# Substitutions in a minibinder against a DUF123 domain-containing protein

The target is a DUF123 domain-containing protein from Anaerolinea thermolimosa.

Target sequence: MVEFTPATGEARSVNLRGASIGFSGSDTVSNFPSTRGTYVLLLDLDADRVLQMGRLGKFYFPRGGYFYVGSARGRGGLHARLMHHLRSPIAPHWHIDWFRQAARVIGIWWGETPDRAECDWVRILLNFKDVQVLHPGAGASDCIRGCPAHLLFSGKMEGQPSWRRLFEEFCAQLPDLDLYCWGDYCP

Starting binder, the first template: NELEEMEEYIKKLLKKVEELGNPEIAEAAKMYFDFIIDDSDTPEELFKRFKDIKEFLEDLIAENQ

Backbone model:
Amino acid sequence: MVEFTPATGEARSVNLRGASIGFSGSDTVSNFPSTRGTYVLLLDLDADRVLQMGRLGKFYFPRGGYFYVGSARGRGGLHARLMHHLRSPIAPHWHIDWFRQAARVIGIWWGETPDRAECDWVRILLNFKDVQVLHPGAGASDCIRGCPAHLLFSGKMEGQPSWRRLFEEFCAQLPDLDLYCWGDYCP
Amino acid sequence: NELEEMEEYIKKLLKKVEELGNPEIAEAAKMYFDFIIDDSDTPEELFKRFKDIKEFLEDLIAENQ
Repeated sequence: MVEFTPATGEARSVNLRGASIGFSGSDTVSNFPSTRGTYVLLLDLDADRVLQMGRLGKFYFPRGGYFYVGSARGRGGLHARLMHHLRSPIAPHWHIDWFRQAARVIGIWWGETPDRAECDWVRILLNFKDVQVLHPGAGASDCIRGCPAHLLFSGKMEGQPSWRRLFEEFCAQLPDLDLYCWGDYCP
Repeated sequence: NELEEMEEYIKKLLKKVEELGNPEIAEAAKMYFDFIIDDSDTPEELFKRFKDIKEFLEDLIAENQ
């Protein structure tokens, strides 16, 4: 049994390339750096649902795992943006904030980079087995590059590779970037 | 210019959201505006995101009157 305590407990950050340990302290959710970077949210939807997605309308979402890819490029960087994604989504504006009203964030992958990498990361994830766009444009409410979507279905929970294995495969596609993970799947 | 006029109008909308009397909603609205300012690299990006938040704030005000 793996311990998982988002928002209220210890968080761990590891870099599989160099094997690093996340910092545990009095406020573990503040361990994200304030630099620029790109990230993947791992989300769990515990039942089939019809959800409002901002101005896109209502869409059916099967139970299962999801990826959301974003970038944090402003002041406060990854820390500010990821803390937003871990707080309750009151008055949702972005597509992901609408989705997060029903789906729980269970993990984060992230890397420090000045580059606008989120659409490249979407392309990497879409090459994984069973990963697909269910709703074109979903999760891309502030995307200016024309990606098909930033919210991706990762597949059914049963029969899927573990989140840890998926992270390892993802890191292999980005060998020149140090990547970190957060969540109970994270080594 | 058009970008400055849009920004000023959005600031007026943020003020109206504050006047609705729900501080959590007002804080969320301000946070989205701040992210837009901080994350946009070009005037074209900023203008597009300003249009999106303008509509969001207008809807928010309409829903809470």

All structures and binding effects here are computational predictions, not measurements.

## F35W

Binder F35, on helix 2, rests against target A80, R81, H84 and W94. With tryptophan here, computed binding goes up, and the variant becomes the template. W35 keeps those neighbors, reaches target G74 and hydrogen-bonds to the backbone of R75. The indole probably fills the site better, and it supplies a donor that phenylalanine lacks.

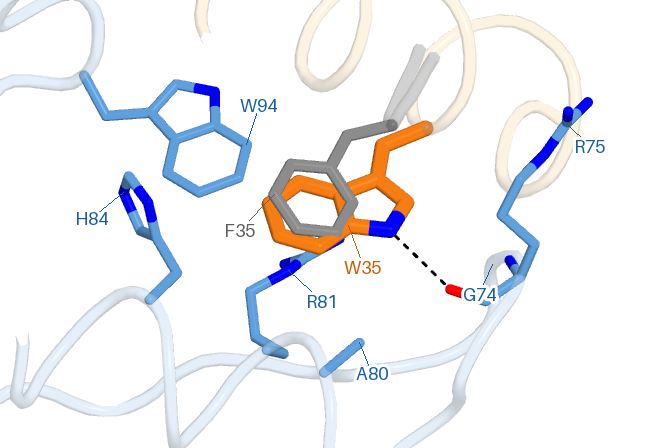
F35W among target G74, R75, A80, R81, H84 and W94, with the old side chain gray, the new one orange and target residues blue. Dashes in these pictures mark polar contacts in a single prediction; only those that persist from model to model count as bonds in the text.

## D34K

Binder D34 lies against target R75 and forms a salt bridge with it. The lysine variant is predicted to bind far worse and is dropped. It yields no reliable structure, but trading attraction to an arginine for repulsion plausibly costs more than this template can absorb.

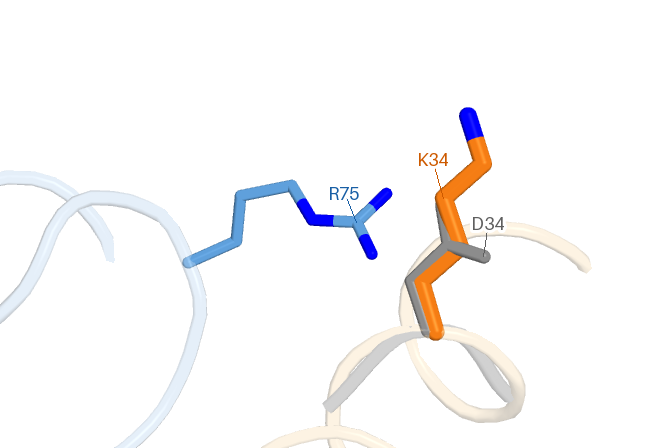
D34K beside target R75.

## D38E

Binder D38 touches target G74 and holds R75 through packing, a salt bridge and a backbone hydrogen bond. Lengthening it to glutamate is disfavored by the calculation, so aspartate stays. E38 makes the same contacts, and although binder F56 loses touch with target P92, the contacts offer no clear explanation.

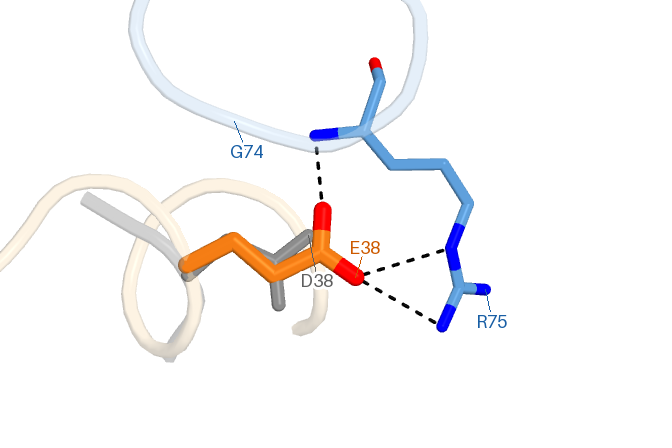
D38E with target G74 and R75.

## D34E, D52T and I53L

Binder D34 pairs with target R75; on helix 3, binder D52 sits near the like-charged target D142, and binder I53 grazes target H93. With all three replaced, computed binding drops steeply, and the template stands. The variant cannot be placed with confidence, and no single substitution can be blamed.

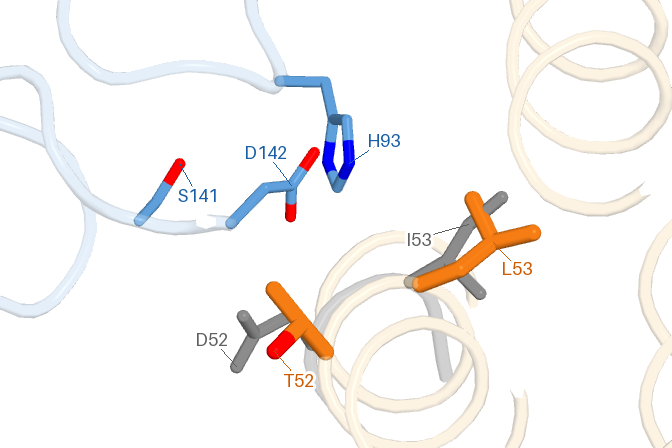
D52T and I53L near target H93, S141 and D142.

## D41W

From a binder loop, D41 forms salt bridges with target R73 and R116. The tryptophan variant is predicted to bind worse and is set aside. W41 leans on R116, while binder D38 turns toward both arginines, giving up its packing on target G74 and R75 and its backbone hydrogen bond. An aromatic ring seems a poor substitute for the charge.

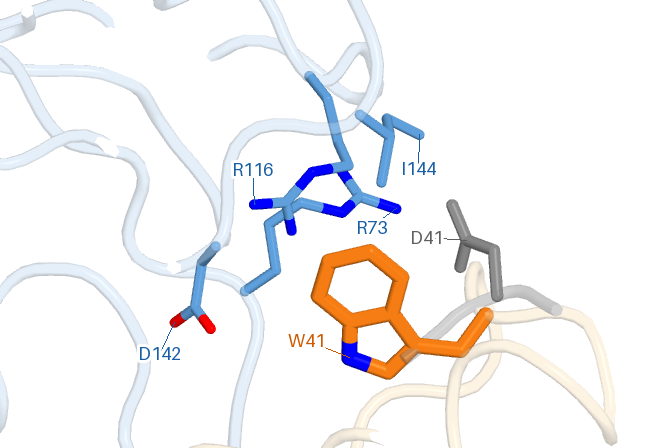
D41W with target R73, R116, D142 and I144.

## A28E and M31Q

On binder helix 2, A28 only brushes target A91, and M31 lies against target H84. The calculation favors the double substitution, and both changes join the template. E28 now contacts H84 and hydrogen-bonds to the target backbone at I90 and A91, while Q31 merely skims target A80, H84 and R87. A carboxylate suits exposed loop amides, but the two contributions are not separated here.

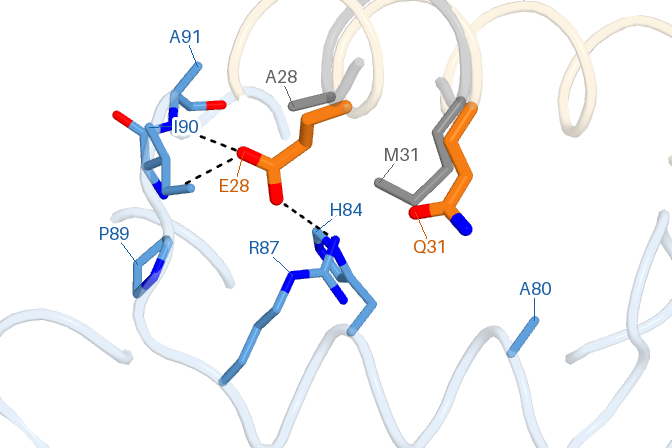
A28E and M31Q near target A80, H84, R87, I90 and A91.

## Y32F and L60I

Binder Y32 nestles among target H84, H93 and W94, hydrogen-bonding to D97 and the A91 backbone; binder L60 just reaches A91. Computed binding is essentially unchanged by the pair, and neither substitution is kept. F32 retains the ring contacts without the hydrogen bonds, I60 remains marginal, and binder I25 picks up target A91. The ring may matter more than the hydroxyl, though compensation is possible.

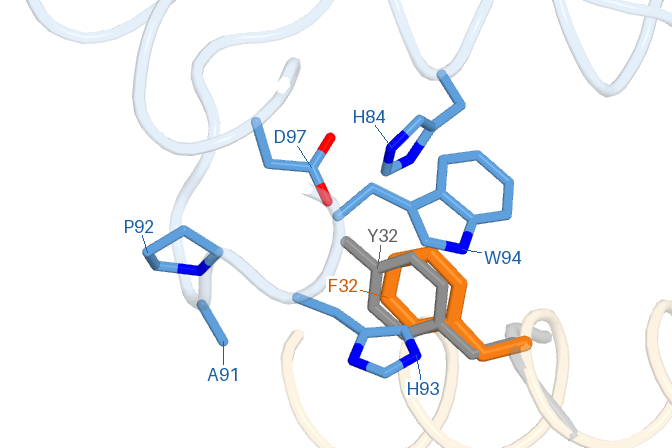
Y32F among target H84, A91, H93, W94 and D97.

## E28S

Binder E28 touches target H84 and bonds to the backbone of I90 and A91. When it is shortened to serine, computed binding goes down, so glutamate remains. S28 makes only glancing contact with A91, apparently lacking the reach for the other interactions.

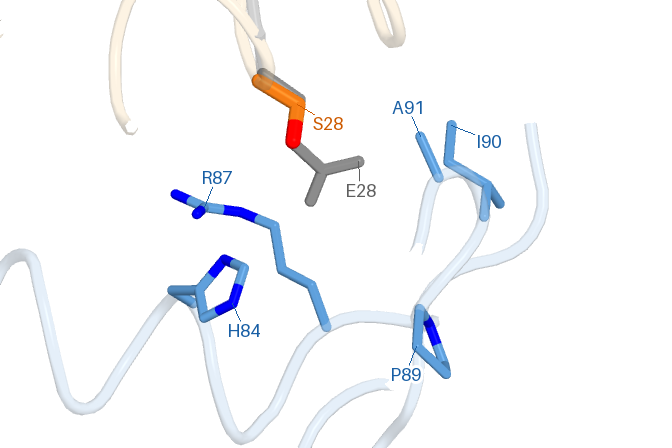
E28S near target H84, I90 and A91.

## D34E

Binder D34, the salt-bridge partner of target R75, now becomes glutamate on its own. The variant is predicted to bind about as well as the template, which is retained. E34 preserves both packing and salt bridge. This suggests that the earlier triple variant suffered from its other substitutions or their combination, although the template has since changed.

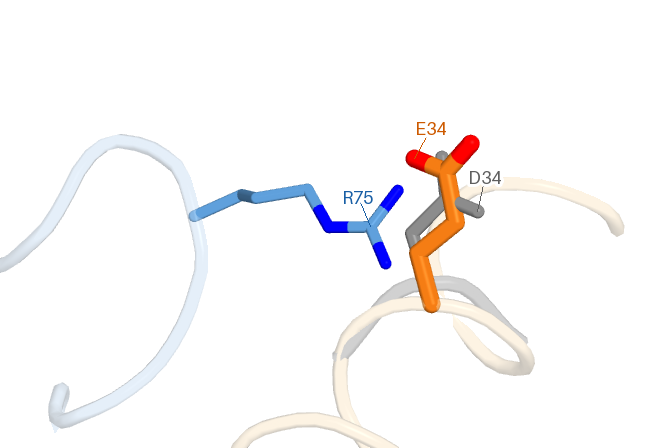
D34E beside target R75.

## E28N

Asparagine replaces binder E28, which spans target H84 and the backbone of I90 and A91. The calculation disfavors it, and the template keeps glutamate. N28 holds only the bond to A91, and binder Y32 loses its own bond to that backbone. As with serine, a shorter, neutral side chain seems unable to engage both helix and loop.

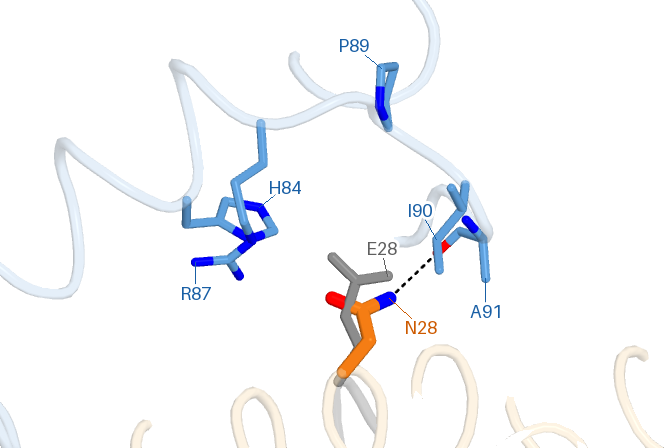
E28N near target H84, I90 and A91.

## F56N

On binder helix 3, F56 covers target A91 and H93. With asparagine, the design is predicted to bind better and becomes the template. N56 hydrogen-bonds to both the backbone and side chain of H93, and binder E28, Y32 and I53 gain packing against target A91, D97 and H93, respectively. A small amide probably satisfies this loop's polar groups while letting its neighbors settle closer.

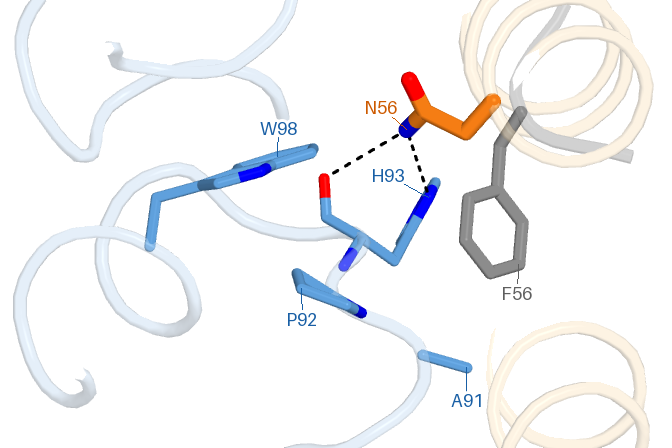
F56N with target A91, P92, H93 and W98.

## E55D

Binder E55 lies along target R55 in a salt bridge. Shortening it to aspartate leaves computed binding about level, and the change is not adopted. D55 makes the same contacts, so the exact length appears unimportant.

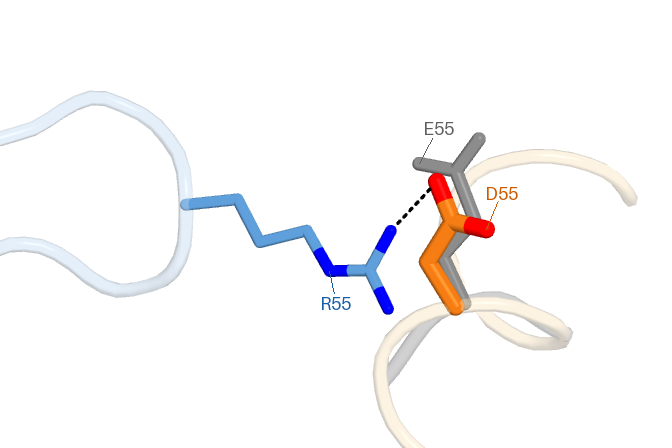
E55D beside target R55.

## Y9E and E55K

Binder Y9, on helix 1, has no consistent target contact, whereas binder E55 pairs with target R55. The calculation is roughly indifferent to these two substitutions, and the template stays. E9 remains out of contact, and K55 still lies against R55 without the salt bridge. That bridge probably contributes little, unless the two changes offset each other.

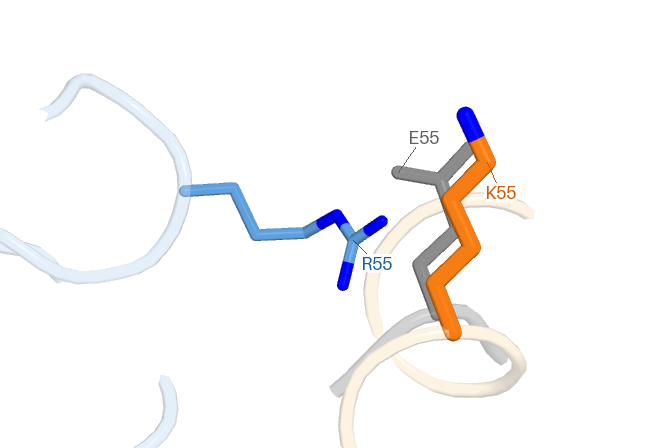
E55K beside target R55.

## D34K on the current template

Binder D34, still paired with target R75, again becomes lysine. Computed binding falls sharply, and the variant is discarded. K34 places its positive charge near R75, and the effects spread: despite some new contacts elsewhere, binder E28 and Y32 lose interactions with target A91, and binder D39 loses a salt bridge to target R73. Repulsion in this arrangement is a likely contributor.

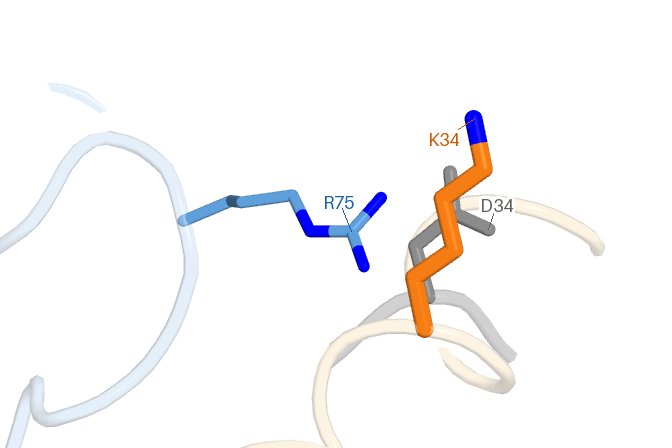
D34K with target R75.

## D34K, I36E and I53L

Binder D34 bridges to target R75, while binder I36 grazes target H93 and binder I53 rests against it. With the three substitutions together, computed binding goes up, and all enter the template. E36 hydrogen-bonds to target H93 and W94, L53 stays against H93, and K34 now packs alongside R75. Binder L60 gains contact with target A91, though a few interactions go, including the bond from binder E28 to target I90.

Since D34K alone is strongly disfavored on the same template, I36E, I53L or both must compensate for it or change its setting. The new bonds from E36 to the two rings are an attractive explanation, but no variant isolates them.

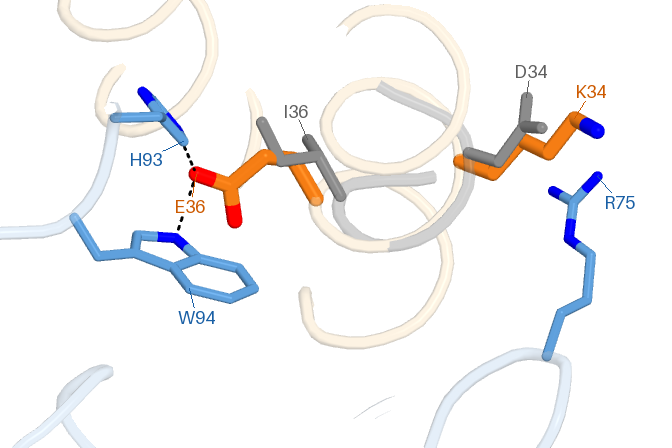
I36E and D34K with target R75, H93 and W94.

## W35Q and D41W

Binder W35 fills the site lined by target G74, A80, R81, H84 and W94, and binder D41 pairs with target R73 and R116. The double variant is predicted to bind far worse and is not kept. No dependable binding geometry emerges. D41W was already disfavored alone, and removing the indole probably adds to the damage.

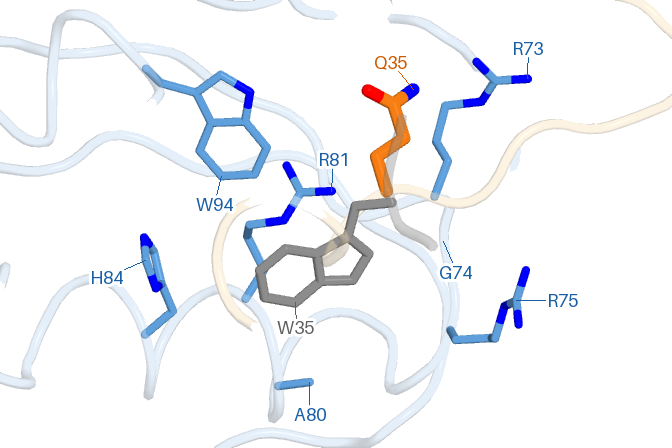
W35Q, laid onto the template's pose, among target G74, R75, A80, R81, H84 and W94.

## The resulting design and what the predictions favor

The best design carries A28E, M31Q, D34K, F35W, I36E, I53L and F56N. It is predicted to bind far better than the starting binder, with a confidently modelled interface.

Final sequence: NELEEMEEYIKKLLKKVEELGNPEIAEEAKQYFKWEIDDSDTPEELFKRFKDLKENLEDLIAENQ

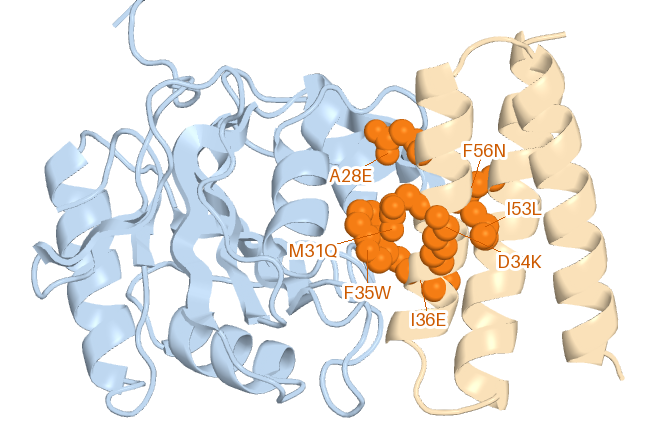
The whole final complex, with the target pale blue, the binder pale orange and side chains that differ from the start as orange spheres.

The predictions favor an aromatic center on binder helix 2, against target H84 and W94: tryptophan at position 35 and a ring at 32, where the hydroxyl appears dispensable. Around it, they favor polar side chains that reach the target loop from I90 to W94. These are glutamate at binder position 28, asparagine rather than phenylalanine at 56, and glutamate at 36, tested only together with L53 and K34.

The target's arginines are mostly met by acids: binder D38 faces R75, binder D39 faces R81, and binder D41 faces R73 and R116. Binder position 55 appears tolerant, even of charge reversal. In the binder, the calculations argue against shorter neutral residues at 28, a longer acid at 38, tryptophan at 41 (especially with glutamine at 35), and lysine at 34 without the accompanying changes at 36 and 53.